# Fitting a nanobody to a helical face of a Nitrospira putative steroid delta-isomerase

This site on the putative steroid delta-isomerase from Nitrospira offers few large hydrophobic side chains to grip. Much of it is helical and lined with alanine, glycine and threonine, with acidic residues nearby. A binder has to cover those small residues closely while leaving the charges either solvated or paired.

Target sequence: MTSENIPTVVAGYFTAIGEKDPDAWVACFAEQGTSYEPGAPAPLRGHVVLRQFLVEVLGAFEKIAMTQDHVFQSGNRVAVKFTGRGTGKNGRQVLFEGIDVFEINQAGKIQTMWGYWNPAALMAQLQA

Starting nanobody: EVQLVESGGGLVQPGGSLTLSCAASGSSRPFYFMAWYRQAPGKKRELVAGISSRGSTDYMDSVKGRFTISRDNAKNSVYLQMNSLRAEDTAVYYCAALLLDDRGQAPSYWGQGTLVTVSS

Numbering runs sequentially along each chain, with no antibody scheme applied. All structures and binding effects here are computed, and none has been checked by experiment.

In the starting model, the nanobody's Y32, F33, L98 and L100 lie against the target helices, while its S52, R54 and S56 gather around target E19. Each variant is built on the running best and compared with it. Changes are always in the nanobody.

## S52Q

Predicted affinity falls with S52Q. The CDR2 serine hydrogen bonds to target E19, whereas the glutamine variant has no reliable modelled placement. Glutamine can also donate a hydrogen bond, so its extra length is the likely problem. S52 stays.

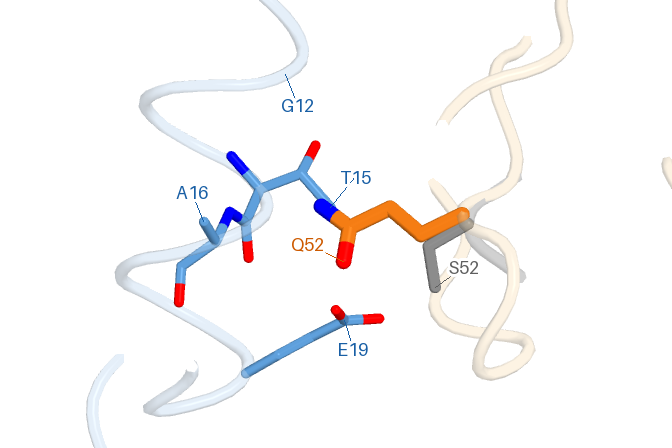
S52Q laid onto the earlier pose, with the old side chain in gray, the new one in orange, and target G12, T15, A16 and E19 in blue. In every panel, a dashed line is a polar contact in that particular model; the text follows the consensus of the predictions, so the two can differ.

## F33Y

The F33Y variant is predicted to bind better and becomes the running best. Either ring at this CDR1 position rests on target T8 and A11, and the neighbouring binder Y32 gains packing against target A16. Tyrosine may preserve the flat contact while giving the ring a more water-compatible edge, though no new hydrogen bond appears.

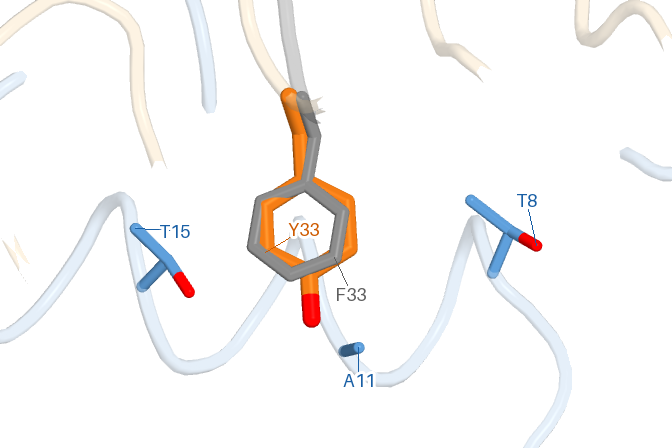
F33Y beside target T8, A11 and T15.

## Y59L and L98Y

With Y59L and L98Y together, the modelled interface deteriorates sharply. Binder L98 in CDR3 sits against target T8 and V9, while Y59 in CDR2 has no consistent partner. The variant's binding geometry is uncertain. Tyrosine may be too bulky at 98, but the two effects cannot be separated, and neither change is kept.

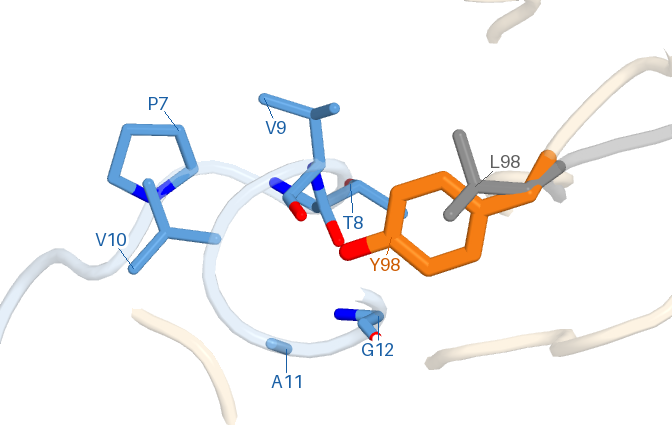
L98Y laid onto the earlier pose, along target residues P7 to G12.

## R54N

R54N causes a large fall in predicted affinity. The CDR2 arginine lies against target E19 and forms a salt bridge with target D21. With asparagine, no convincing complex emerges. A short, neutral amide probably lacks both the reach and the charge to serve this acidic patch, and R54 is retained.

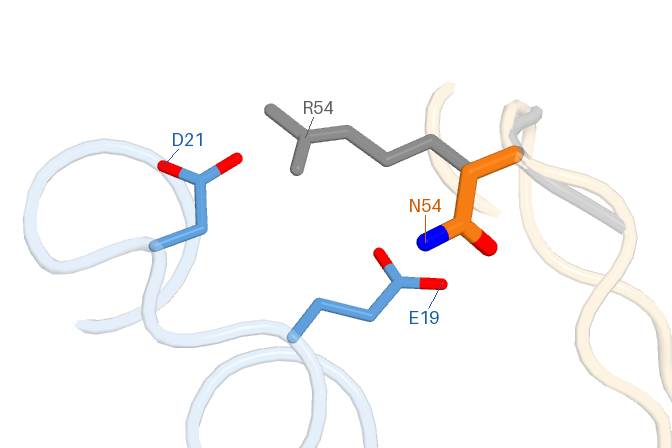
R54N overlaid on the earlier pose near target E19 and D21.

## Y32R and Y59E

The variant carrying Y32R and Y59E is predicted to bind far worse. Binder Y32 contacts target A16 and A24 and hydrogen bonds to the A16 backbone, but the variant cannot be placed reliably. Arginine may be a poor cover for these alanines, although Y59E could also contribute. Both tyrosines stay.

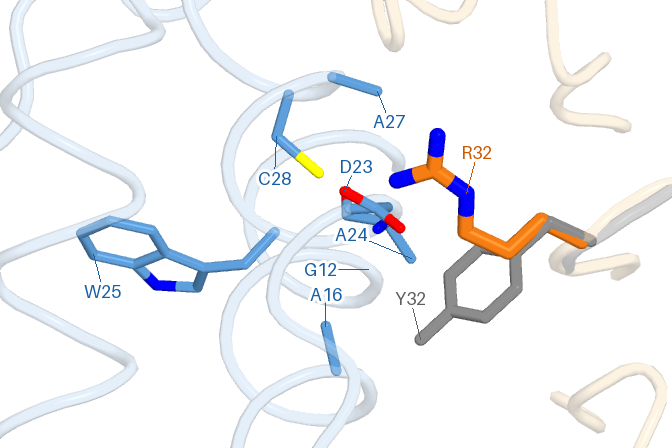
Y32R superimposed on the earlier pose, with target residues including G12, A16, A24 and C28.

## S56R and L100I

Combining S56R with L100I improves the modelled interface, and both changes carry forward. In CDR2, S56 hydrogen bonds to target E19, whereas R56 lies against target G18. In CDR3, L100 touches target A24 in the running best, and I100 reaches both A24 and A27. Binder Y32 loses its hydrogen bond to the target A16 backbone.

Arginine may suit the acidic surroundings, and isoleucine's branching may fit the alanines more closely. Either or both could account for the gain.

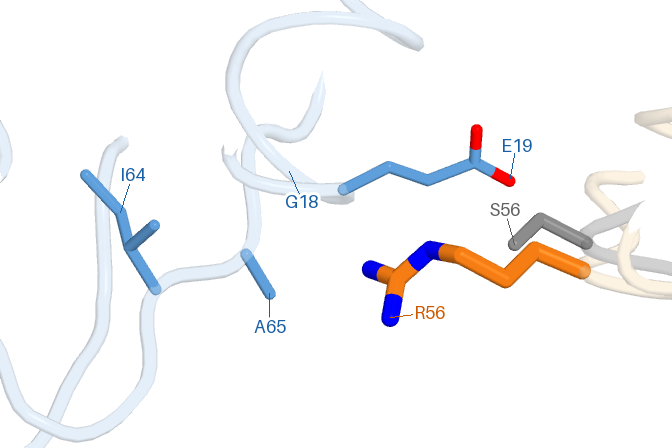
S56R with target G18, E19, I64 and A65.

## L98V

Predicted affinity falls steeply with L98V, so leucine stays. Its contact with target T8 and V9 gives way to an uncertain binding arrangement. Valine is still hydrophobic, but it is shorter and branches closer to the backbone, which suggests that this spot depends on reach and shape.

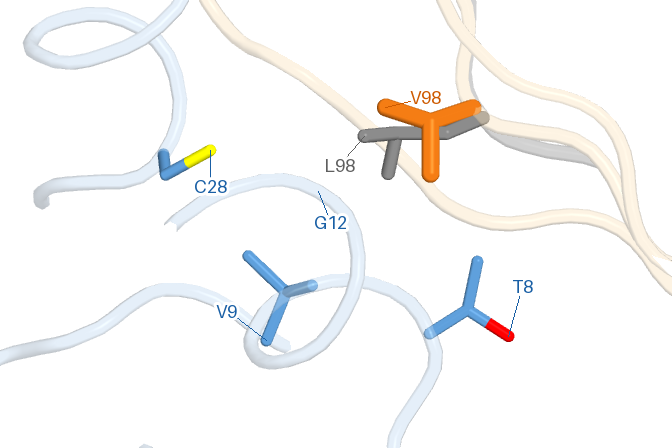
L98V near target T8, V9, G12 and C28.

## Y33N and A106W

Y33N plus A106W is predicted to bind much worse and is set aside. In the running best, Y33 covers target T8, A11 and T15, while A106 in CDR3 nestles against target A27 with a hydrogen bond between their backbones. The variant yields no trustworthy pose. Asparagine may leave the helix uncovered, tryptophan may force the backbones apart, or both.

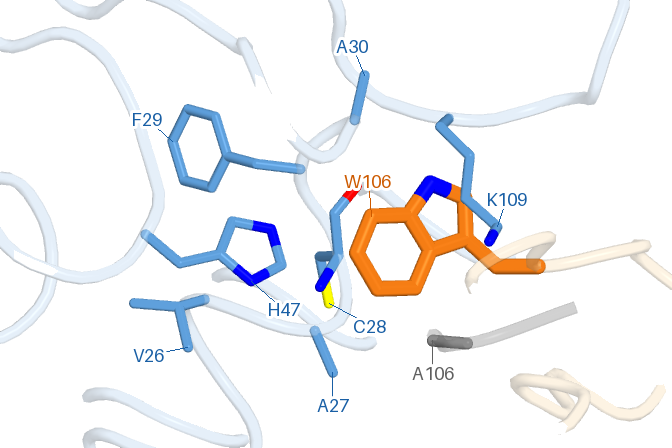
A106W laid onto the earlier pose, among target residues including A27, C28, H47 and K109.

## Y32L

The modelled interface deteriorates with Y32L. Tyrosine at this stage contacts target T15, A16 and A24 and hydrogen bonds to E19. Leucine contacts target G12, T15 and A24 but cannot make that bond. Elsewhere, binder R54 trades its hydrogen bond to the E19 backbone for a salt bridge with E19, and binder A106 gains contact with target C28.

These adjustments apparently do not make up for the lost ring and hydroxyl. Y32 is kept.

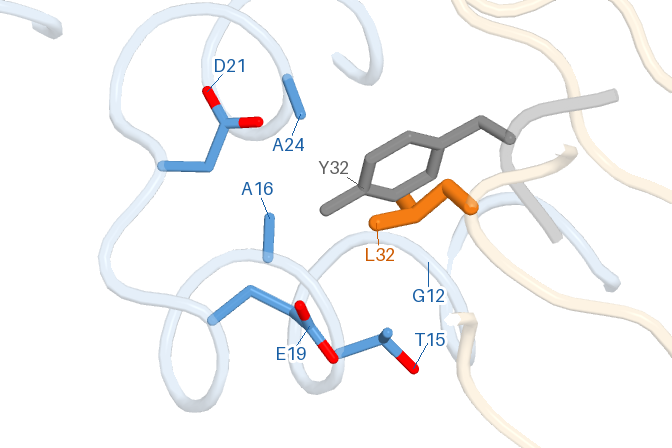
Y32L with target G12, T15, A16, E19, D21 and A24.

## L98Q

With L98Q, predicted affinity falls a long way. Leucine's packing against target T8 and V9 has no dependable counterpart in the variant model. Glutamine has enough length, but burying its amide there probably costs hydration without adequate return. Leucine remains.

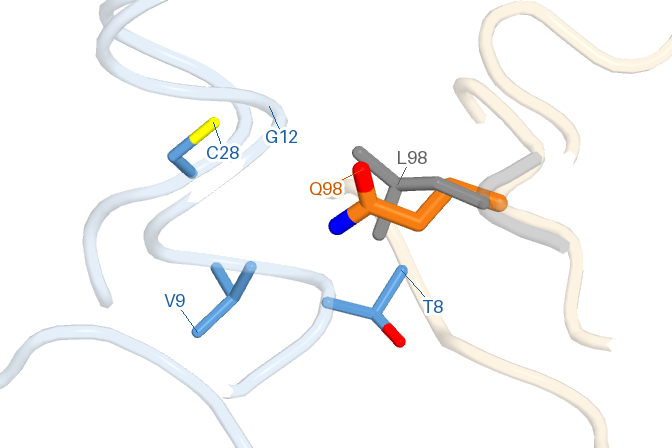
L98Q beside target T8, V9, G12 and C28.

## Y59P

The Y59P variant is predicted to bind far worse and is dropped. Both tyrosine and proline only graze target M1. Meanwhile, binder Y32 loses its hydrogen bond to target E19 and regains the one to the A16 backbone.

These contacts do not explain so large a loss. Proline restricts the backbone and removes an amide hydrogen, so it may disturb the nanobody strand supporting CDR2.

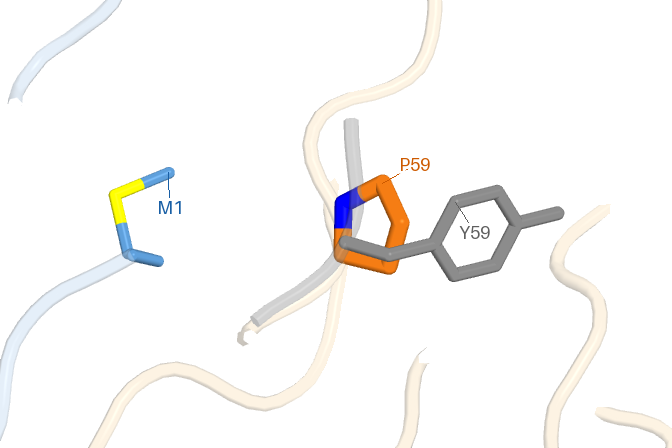
Y59P and target M1.

## Y33R

Y33R makes the modelled interface deteriorate severely. The tyrosine ring spans target T8, A11 and T15, whereas the arginine variant finds no well-defined placement. Those target residues offer methyl groups and hydroxyls but no countercharge, so a flexible cation is probably a poor match. Y33 stays.

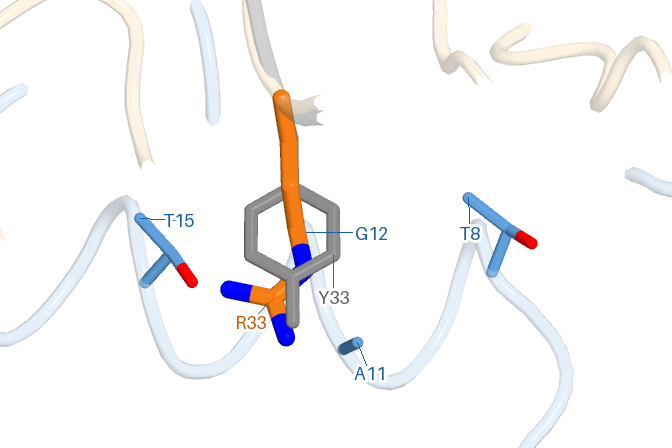
Y33R overlaid on the earlier pose at target T8, A11, G12 and T15.

## Y33G

A large fall in predicted affinity follows Y33G, which is not kept. Glycine removes the side chain covering target T8, A11 and T15, and the complex becomes uncertain. Since glycine adds neither bulk nor charge, lost packing is a likely cause, perhaps along with a looser backbone.

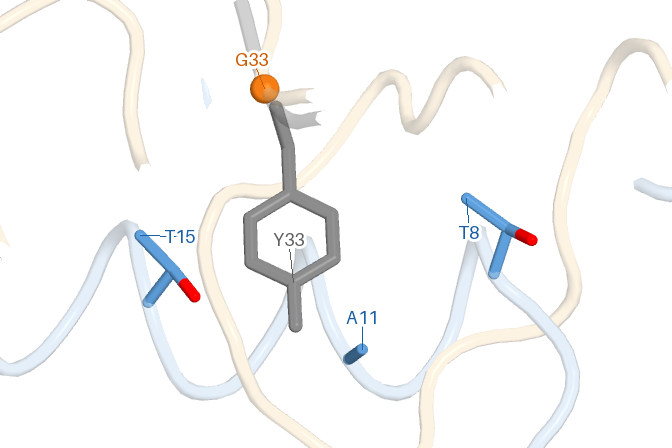
Y33G laid onto the earlier pose beside target T8, A11 and T15.

## R54E and Y59F

Together, R54E and Y59F give a variant predicted to bind much worse. Binder R54 hydrogen bonds to the target E19 backbone and pairs with D21, while Y59 only brushes target M1. No reliable arrangement is found after the changes. Repulsion between glutamate and the acidic patch is plausible, though Y59F is not tested alone. Neither carries forward.

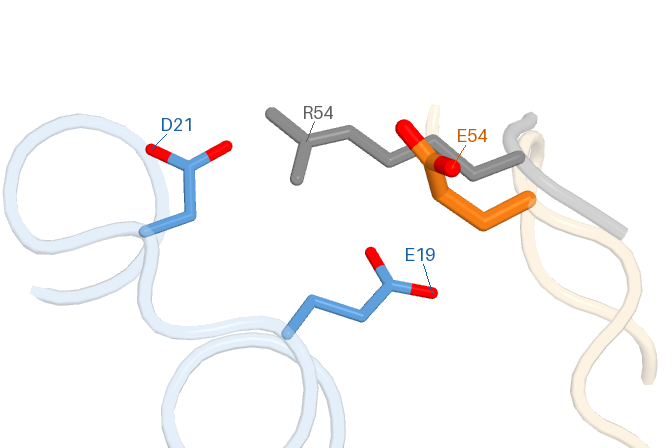
R54E with target E19 and D21.

## Q105Y

Predicted affinity is essentially unchanged by Q105Y. The CDR3 glutamine hydrogen bonds to target K109, while tyrosine lies against target E31, H47 and K109. Broader packing may simply offset the lost polar interaction, so touching more of the target is not automatically a gain. The running best keeps Q105.

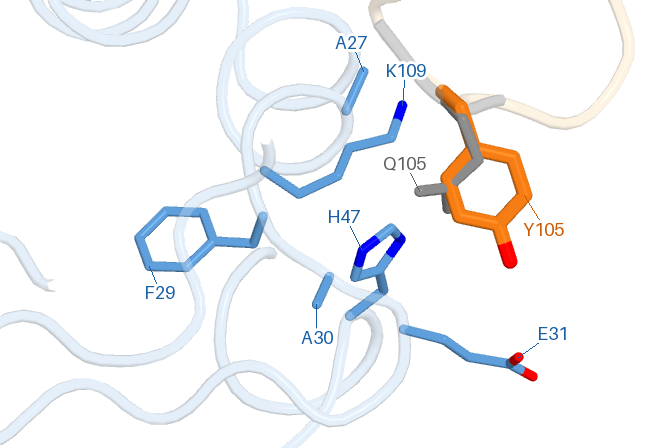
Q105Y among target residues including E31, H47 and K109.

## Y33K

With Y33K, the nanobody is predicted to bind far worse. The ring over target T8, A11 and T15 is gone, and the variant's position on the target is unresolved. Lysine's flexible chain probably cannot reproduce a flat aromatic face, and those residues cannot neutralise its charge. Tyrosine is retained.

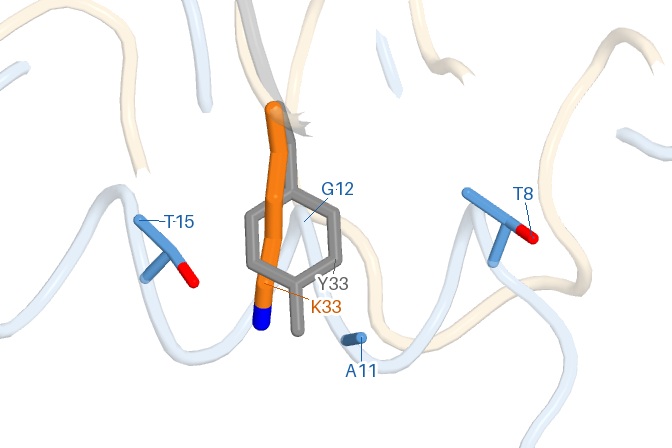
Y33K superimposed on the earlier pose near target T8, A11, G12 and T15.

## P107T

Predicted affinity rises greatly with P107T, making this variant the running best. Both proline and threonine at this CDR3 position make only marginal contact with target K109. The differences lie next door: binder A106 gains a hydrogen bond from its backbone to K109, and binder Q105 switches from hydrogen bonding with that lysine to packing against it.

Replacing proline may let the loop settle into a more favourable shape, an indirect effect that the contacts suggest but do not establish.

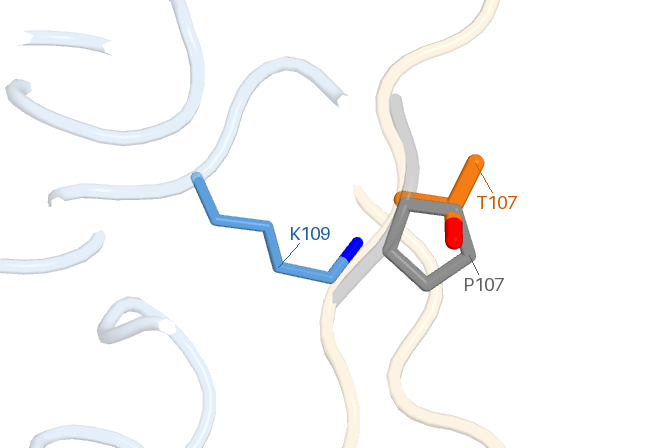
P107T and target K109.

## R54L and R56S

The modelled interface deteriorates greatly with R54L and R56S, and both are discarded. In the running best, the two arginines lie against target E19, and R54 hydrogen bonds to its backbone. The variant has no credible docked arrangement. Losing positive charge beside an acidic patch is a reasonable explanation. Earlier designs accommodate S56, which points toward R54L without isolating it.

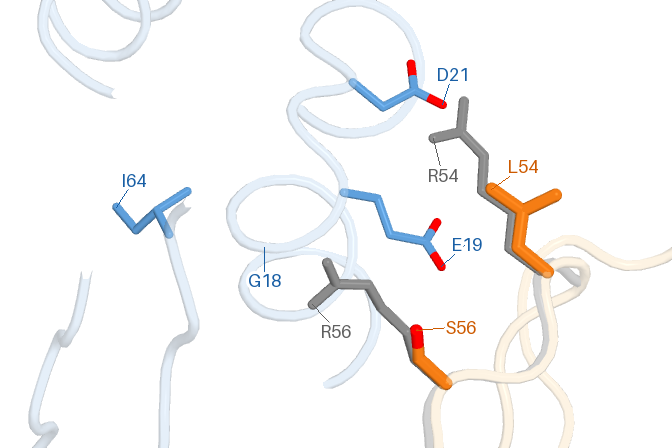
R54L and R56S laid onto the earlier pose with target G18, E19, D21 and I64.

## The best design overall

The top-ranked design carries F33Y, S56R, L100I and P107T. It is predicted to bind far better than the start, and its interface is modelled with confidence.

Final sequence: EVQLVESGGGLVQPGGSLTLSCAASGSSRPFYYMAWYRQAPGKKRELVAGISSRGRTDYMDSVKGRFTISRDNAKNSVYLQMNSLRAEDTAVYYCAALLIDDRGQATSYWGQGTLVTVSS

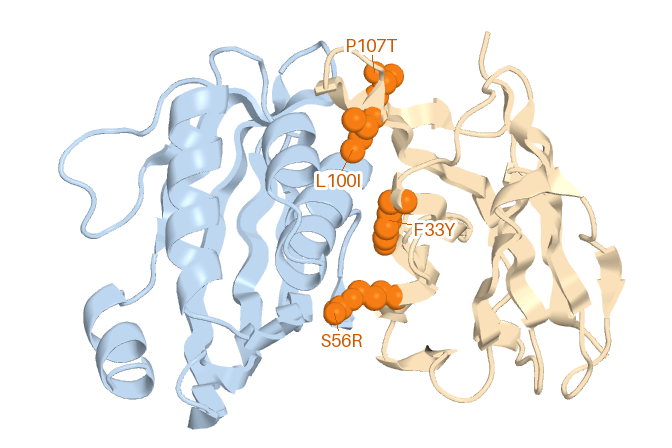
The whole final complex, with the target in pale blue, the nanobody in pale orange, and side chains that differ from the start as orange spheres.

## What this target wants from a binder

The predictions favor closely fitted aromatic and aliphatic side chains over the target's small helical residues. Binder position 33 does best with a ring over target T8, A11 and T15, with tyrosine ahead of phenylalanine. Position 32 prefers tyrosine, which both packs and hydrogen bonds. Position 98 favors leucine against target T8 and V9. I100 fits over target A24 and A27, though its benefit is seen only together with R56.

Around target E19, the models favor a small hydrogen bond donor at binder position 52 and arginine at 54. The R54 salt bridge to target D21 is absent from the final model, while its contact with E19 persists. In CDR3, A106 places its backbone against target A27 and K109, threonine is preferred to proline at 107, and 105 accepts glutamine or tyrosine. Binder framework residues Y37, K44, R45, L47 and D61 hold the target's N-terminal stretch, but no variant tests them.

The predictions argue against glycine or a positive charge at 33, a shorter or polar replacement for L98, lengthening S52, and giving up R54. They also disfavor proline at 59, even though that position hardly meets the target.